# Substitutions in a nanobody against a metallo-beta-lactamase domain-containing protein

The target is a bacterial metallo-beta-lactamase domain-containing protein.

Target sequence: MWQLPFENYTGELVFLQEGDFIEVGEDRLAVLLTPGHSPGSLSFYAEKEGFVIGGDVLFNGSVGRTDLPGGSFTTLFQSIQTKLFVLPDDTKVYSGHGPVTTIGFEKMNNPYVKLF

Starting nanobody, numbered sequentially rather than by an antibody scheme: QVQLQESGGGLVQAGDSLRLSCTTSGSISGILAIGWFRQAPGEEREFGASILSNGDTKYADSVKGRFTISRDNAKNTVYLQMNSLKAEDTAVYYCAAKQVTYGGGIVVSDYWGQGTQVTVSS

In silico complex, binder last:
Amino acid sequence: MWQLPFENYTGELVFLQEGDFIEVGEDRLAVLLTPGHSPGSLSFYAEKEGFVIGGDVLFNGSVGRTDLPGGSFTTLFQSIQTKLFVLPDDTKVYSGHGPVTTIGFEKMNNPYVKLF
Amino acid sequence: QVQLQESGGGLVQAGDSLRLSCTTSGSISGILAIGWFRQAPGEEREFGASILSNGDTKYADSVKGRFTISRDNAKNTVYLQMNSLKAEDTAVYYCAAKQVTYGGGIVVSDYWGQGTQVTVSS
């Protein structure tokens, strides 16, 4: 399991936004803004390694909750369509909830966010 | 639930243009996307184009550059402008909506119109 670094809380304000990159070991992760669970929800995409860390965005067969303040299912749907479902189908999705899945599998099967 | 009505189909010649309309009525809140699909005789229904509630659009490769999907929210209508029509565009064209509803949980459902025939003669 791959973990994101947390040293960014040590007294320096570090803000991540769409198009930024972070380095974890030898991996370079693109920052994707994927709101819907919260207005600031992020996903992290490792293009070379073929995975995305979706946090509270996309799960195997499900999605992050959107009923808390600042949440919006319509916004989450748009984020997934425009930011995640554009990634290669074999991209693995890690979320911390349930089994690993792929973008291709969820595009075809996810009951909440498959397009049609 | 949302209700969909297609219109604007007809018989045209190759090279002509045609604009299809999809008017939504009934319960229209929670529409996430509107799409156009088509089905030629003996074939499966295939994706043509879609528009998300934020205006983002997608097109099948077979229609890119010739078809344009757009929306007029004041009229609750999504349009498919079809230019440079070819005989292979002959099909029944269906409008579809993906809609979210809330109750004891989130329910996401697809709704379909009845279809409108487009026939392109050579």

All structures and effects on binding here are computed predictions, not measurements.

## Design 1: Leu32Trp

The predicted effect of Leu32Trp is strongly unfavorable for binding. In the starting nanobody, our first reference, Leu32 of CDR1 rests against the target's helical residues Phe73, Thr74 and Phe77. With tryptophan, the binder has no reliable placement, possibly because the indole is too large for that space. Leucine stays.

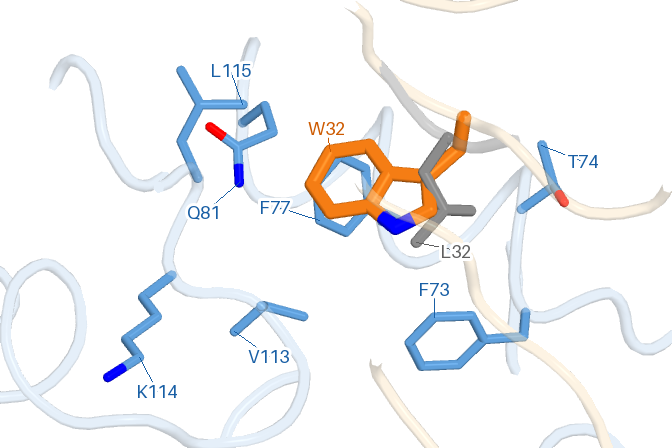
Leu32Trp laid onto the reference pose, with the old side chain gray, the new one orange and target residues, including Phe73, Thr74 and Phe77, blue. Each close-up shows one of several predicted models, with close polar atoms joined by dashes; the description keeps to bonds found in a majority of the models.

## Design 2: Leu32Ile and Leu52Thr

If we introduce Leu32Ile and Leu52Thr, we can expect much looser binding. Isoleucine moves the branch point beside target Phe73, Thr74 and Phe77, while threonine shortens a CDR2 side chain that leans on target Gln81. The resulting pose is uncertain, and we cannot blame either substitution alone. Both are dropped.

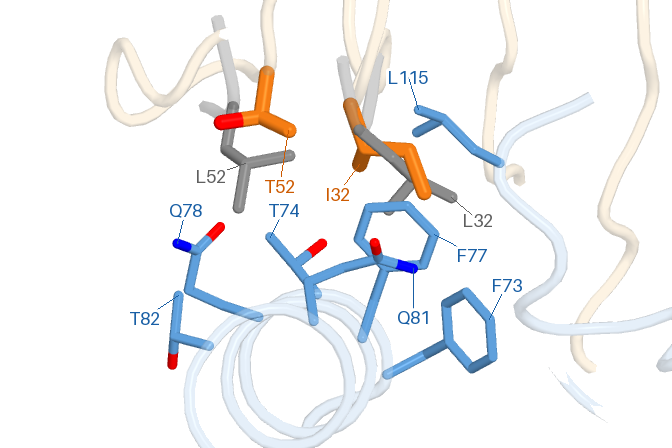
Leu32Ile and Leu52Thr, with target residues including Phe73, Thr74, Phe77 and Gln81.

## Design 3: Gly35Asp

Versus the reference, the Gly35Asp variant is predicted to be about as good a binder. Gly35 in CDR1 only grazes target Phe116. The variant docks differently, with the aspartate just reaching target Val24, so the tie says little about how the original site takes a negative charge. The reference is unchanged.

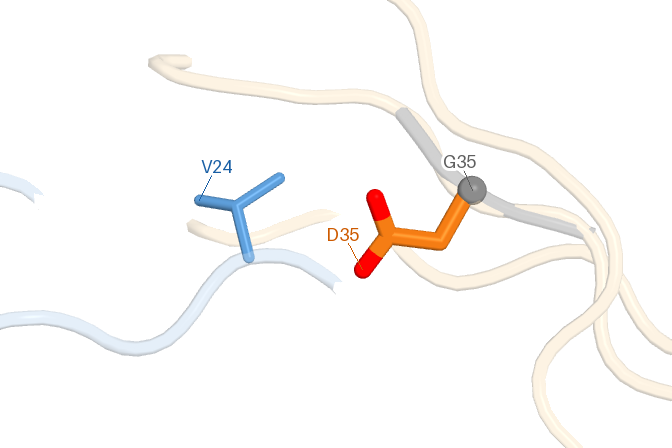
Gly35Asp near target Val24, with the old binder laid onto the new pose.

## Design 4: Asp110Phe

The modelled complex with the Asp110Phe variant holds together far less tightly than the reference. Asp110 in CDR3 lies at the edge of target Phe116, where a second aromatic ring could in principle pack. No dependable pose emerges, however, so contacts cannot explain the loss. Aspartate stays.

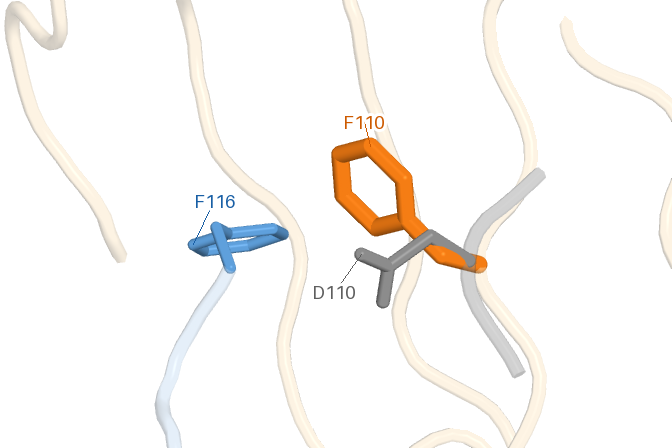
Asp110Phe with target Phe116.

## Design 5: Ser53Lys

For Ser53Lys, the computed effect on binding is favorable. Ser53 in CDR2 hydrogen-bonds to target Gln78, whereas lysine only brushes target Thr74 and Gln78. Meanwhile, the backbone of binder Asn54 picks up a hydrogen bond to Gln78, which suggests that the loop settles better against the helix. This design becomes the reference.

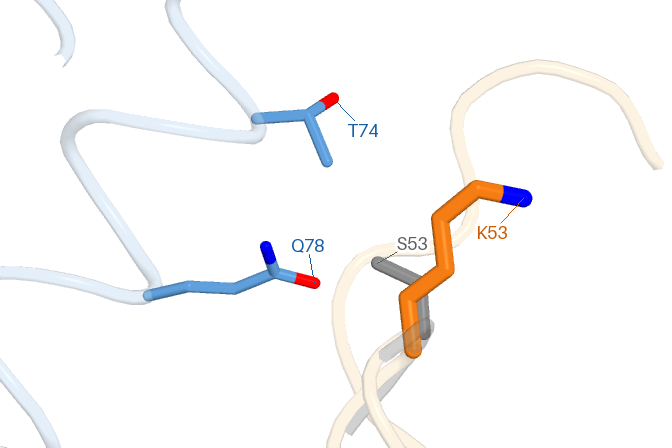
Ser53Lys with target Thr74 and Gln78.

## Design 6: Val100Ile

If we introduce Val100Ile, the prediction is looser binding. Both valine and isoleucine at this CDR3 position sit against target Phe73, so the contacts offer no clear explanation. The extra carbon may fit awkwardly beside the ring, and the substitution is not kept.

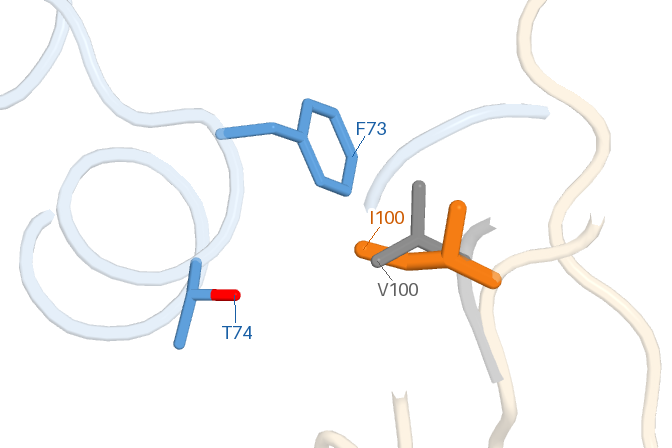
Val100Ile with target Phe73 and Thr74.

## Design 7: Ile34Thr

Compared with the reference, Ile34Thr is expected to bind about equally well. This CDR1 residue makes only glancing contact with target Phe116, before and after. That marginal role may be why a smaller, more polar side chain matters so little. The reference keeps isoleucine.

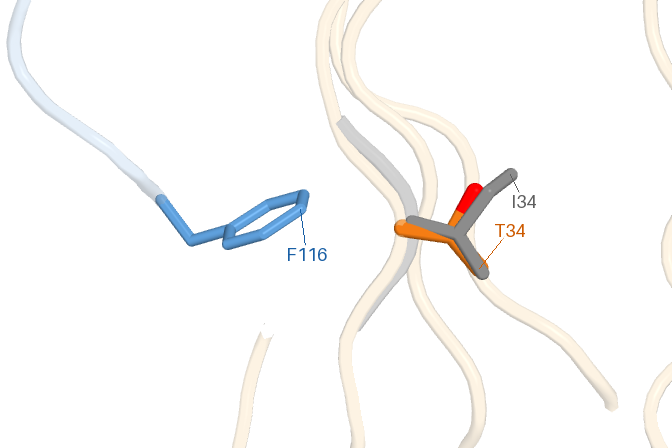
Ile34Thr with target Phe116.

## Design 8: Leu32Lys

The target and the Leu32Lys variant are predicted to form a much weaker complex than the reference, with no well-defined pose. Lysine would bring a charge to where leucine meets target Phe73, Thr74 and Phe77. Stripping water from that charge on a largely nonpolar patch is probably costly, and leucine is retained.

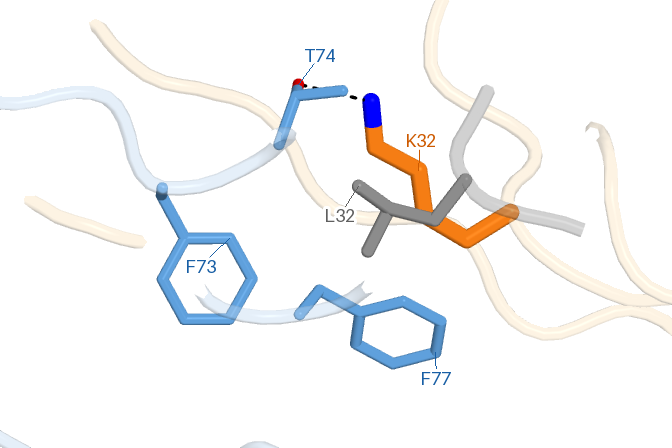
Leu32Lys with target Phe73, Thr74 and Phe77.

## Design 9: Asp56Val and Tyr102Leu

Together, Asp56Val and Tyr102Leu have an unfavorable predicted effect on binding. In the reference, Asp56 of CDR2 contacts target Thr82, and Tyr102 of CDR3 skims target Phe73 and Thr74. The variant adopts another pose, with Val56 on target Phe51 and Leu102 against target Leu33, Gly40 and Leu42. These new nonpolar contacts apparently do not make up for the original arrangement. The two effects cannot be separated, and neither substitution is kept.

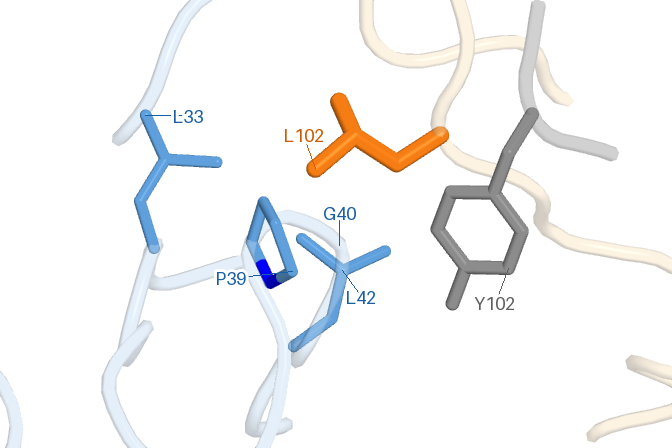
Tyr102Leu with target Leu33, Pro39, Gly40 and Leu42, the old binder laid onto the new pose.

## Design 10: Leu32Phe

If we put in Leu32Phe, modelled binding becomes far looser. Phenylalanine preserves the hydrophobic character that leucine presents to target Phe73, Thr74 and Phe77, yet the binder can no longer be placed with confidence. Alongside the tryptophan result, this suggests that shape matters here as well as hydrophobicity. The reference stands.

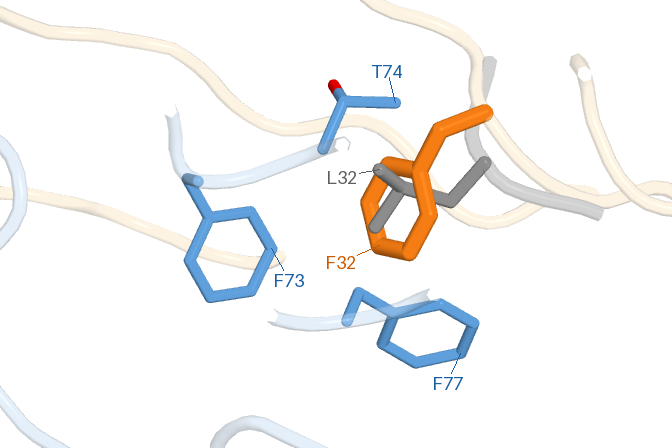
Leu32Phe with target Phe73, Thr74 and Phe77.

## Design 11: Leu52Trp

Versus the reference, Leu52Trp is predicted to be much the weaker binder. Leu52 now lies against both Gln78 and Gln81 on the target helix, and a bulky indole may keep CDR2 from approaching as closely. There is no trustworthy pose to check that idea against. Leucine remains.

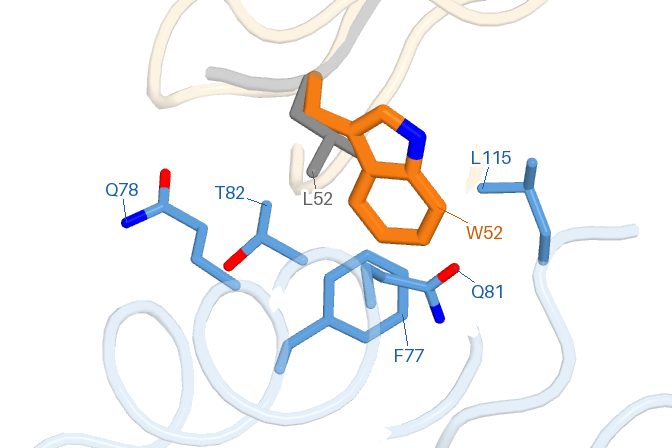
Leu52Trp laid onto the reference pose, with target residues including Gln78, Gln81 and Thr82.

## Design 12: Ser50Val

The computed complex with Ser50Val is about as tight as the reference. Valine turns this CDR2 position's faint contact with target Leu115 into proper packing. Binder Lys58 also gains a hydrogen bond to the backbone of target Gln81, and binder Asp110 settles against target Phe116. In exchange, binder Ala33 and Leu52 lose their packing with target Phe116 and Gln78, respectively. The gains and losses seem to cancel, and valine is not adopted.

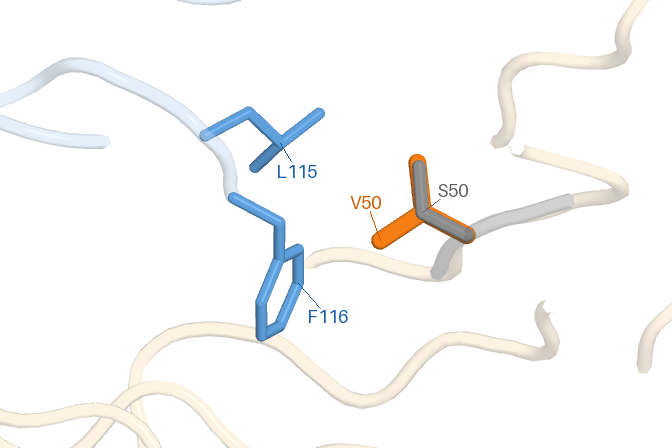
Ser50Val with target Leu115 and Phe116.

## Design 13: Val100Tyr and Val107Arg

The predicted effect of Val100Tyr with Val107Arg is favorable for binding. Tyrosine keeps the contact with target Phe73 and adds a hydrogen bond to target Thr74, a sensible match for a ring bearing a hydroxyl. Position 107, also in CDR3, has no lasting target contact as valine or arginine. Tyrosine offers the more visible explanation, but this design does not isolate it. Both substitutions enter the reference.

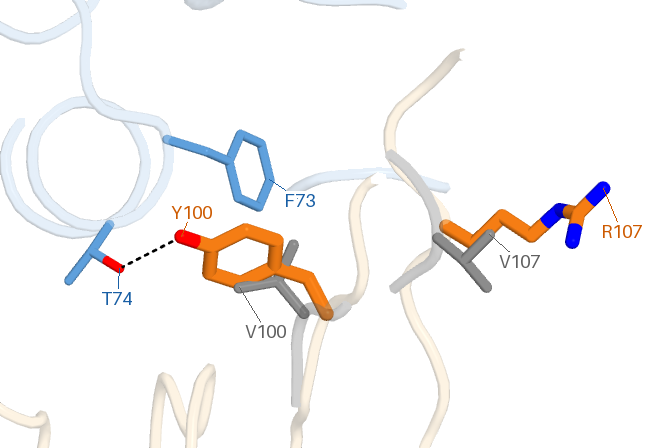
Val100Tyr and Val107Arg with target Phe73 and Thr74.

## Design 14: Tyr100Leu

If we now introduce Tyr100Leu, we can expect much looser binding. Leucine still reaches target Phe73 but cannot make the hydrogen bond to target Thr74, and binder Ile106 and Val108 both lose their packing against target Tyr112. Since Arg107 is unchanged, the difference traces to position 100, where tyrosine may help hold CDR3 in place. Tyrosine stays.

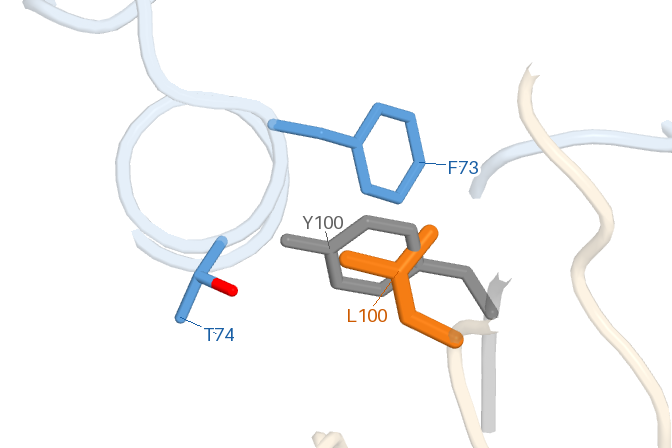
Tyr100Leu with target Phe73 and Thr74.

## Design 15: Ser50Arg

Against the reference, the Ser50Arg variant is predicted to be the stronger binder. Arginine trades serine's slight contact with target Leu115 for a slight one with target Gln81. Binder Lys58 loses its hydrogen bond to Gln81 and ends up near target Lys107, another positive charge. Those changes would ordinarily look unhelpful, so the contacts do not explain the gain. Ser50Arg is carried into the new reference.

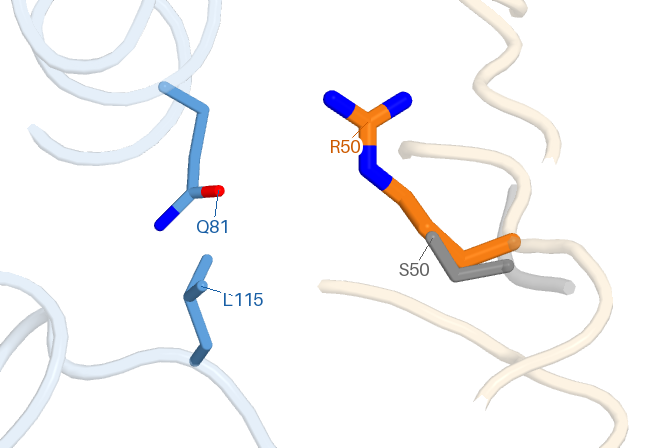
Ser50Arg with target Gln81 and Leu115.

## Design 16: Val108Ile

The modelled complex with Val108Ile is less tight than the reference. Either side chain at this CDR3 position contacts target Phe73 and Tyr112. The variant even adds packing between binder Arg50 and target Leu115, and restores the hydrogen bond from binder Tyr100 to target Thr74, which the current reference lacks. The space may simply suit valine better, though the contacts do not show why. Valine stays.

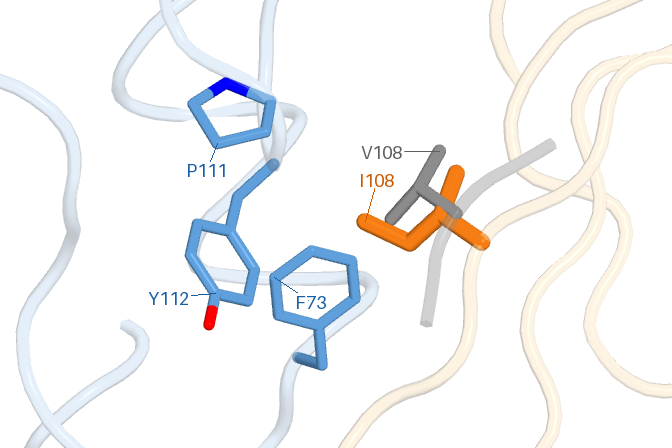
Val108Ile with target Phe73, Pro111 and Tyr112.

## Design 17: Leu32His

For Leu32His, the computed effect on binding is strongly unfavorable. Histidine stays against target Thr74 and Phe77 and hydrogen-bonds to Thr74, but gives up target Phe73. Binder Lys53 also loses the packing it has by now with Thr74. New contacts, from binder Ala33 to target Phe77 and from binder Phe47 and Arg50 to target Leu115, do not compensate. Leucine's fit against both aromatic rings seems worth more than the added hydrogen bond, and it is retained.

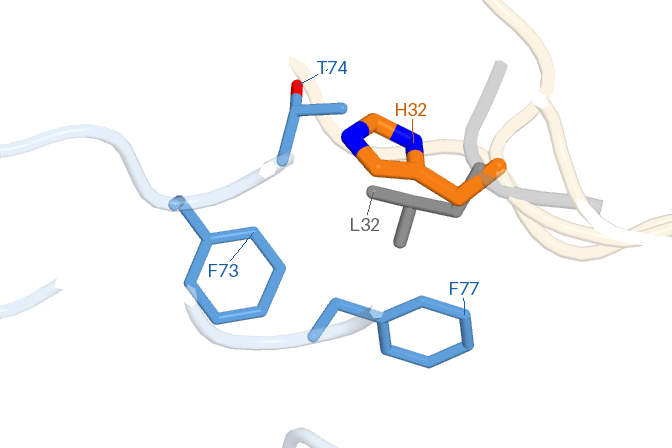
Leu32His with target Phe73, Thr74 and Phe77.

## Design 18: Asp56Ser and Tyr100Leu

If we combine Asp56Ser and Tyr100Leu, predicted binding is far looser. The shorter serine hardly reaches target Thr82, which aspartate rests against, while leucine keeps tyrosine's contact with target Phe73. Tyr100Leu alone is very costly in design 14 and could account for this result, leaving the serine's effect unknown. Neither is kept.

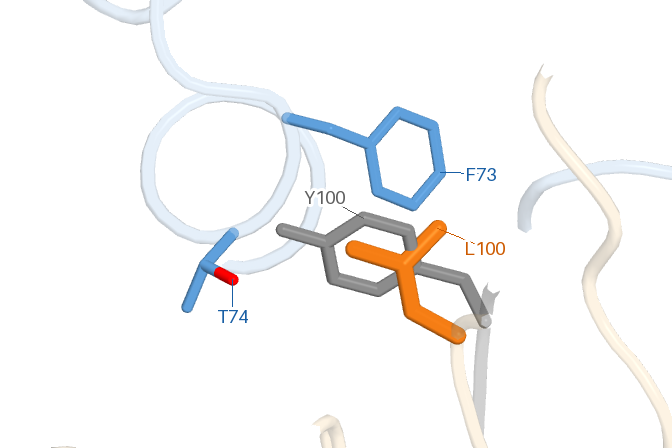
Tyr100Leu with target Phe73 and Thr74.

## Design 19: Ala96Leu

Versus the reference, Ala96Leu is expected to be the weaker binder. Both residues, at the base of CDR3, contact target Phe116. With leucine, binder Arg50 gains packing against that ring while binder Asp110 loses it, suggesting that the added bulk changes how Phe116 is seated. Alanine stays.

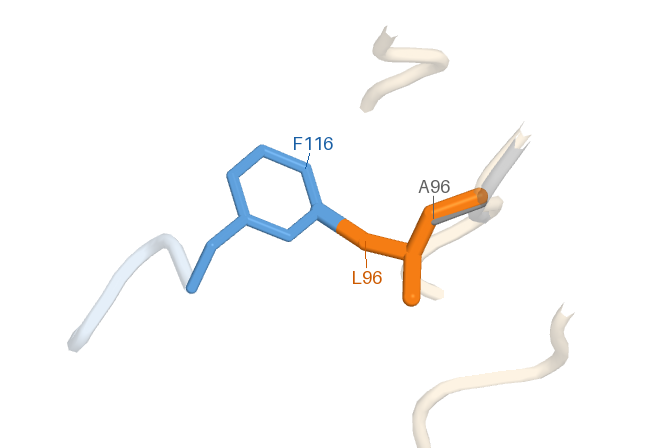
Ala96Leu with target Phe116.

## The final design: Ser50Arg, Ser53Lys, Val100Tyr and Val107Arg

The best overall is design 15, which carries these four substitutions. It is predicted to bind far better than the starting nanobody, and its interface is modelled with confidence.

Final sequence: QVQLQESGGGLVQAGDSLRLSCTTSGSISGILAIGWFRQAPGEEREFGARILKNGDTKYADSVKGRFTISRDNAKNTVYLQMNSLKAEDTAVYYCAAKQYTYGGGIRVSDYWGQGTQVTVSS

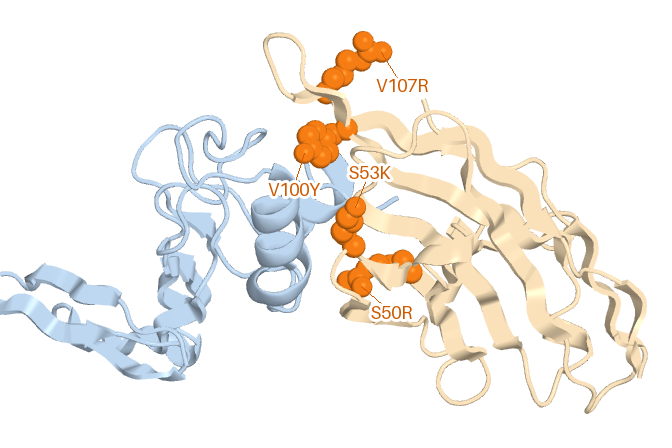
The whole final complex, with the target pale blue, the binder pale orange and the side chains that differ from the start as orange spheres.

## What this target wants from a binder

The predictions favor closely fitted packing around the target's aromatic residues. Binder position 32 does best with leucine, spanning target Phe73, Thr74 and Phe77. In CDR3, they favor tyrosine at 100 against Phe73, although its hydrogen bond to Thr74 comes and goes. Binder Ile106 and Val108 bridge target Phe73 and Tyr112, with the smaller valine preferred over isoleucine at 108.

Target Phe116 is surrounded by binder Ala33, Phe37, Ala96, Lys98 and Asp110, and Lys98 also contacts target Phe77 and hydrogen-bonds to the backbone of target Lys114. Here the predictions favor a small alanine at 96 and aspartate at 110; the other three positions are untested.

Along target Thr74, Gln78, Gln81 and Thr82, the favored CDR2 has leucine at 52 and lysine at 53, with Asn54 and Asp56 completing the contact. Arginine at 50 helps for unclear reasons, and the separate contribution of binder Arg107 is unknown.

The predictions argue against rings or a positive charge at binder position 32, leucine or isoleucine at 100, and larger hydrophobic side chains at 52, 96, 108 and 110. Several variants add contacts and still lose predicted affinity, so fit appears to count for more on this surface than extra bulk.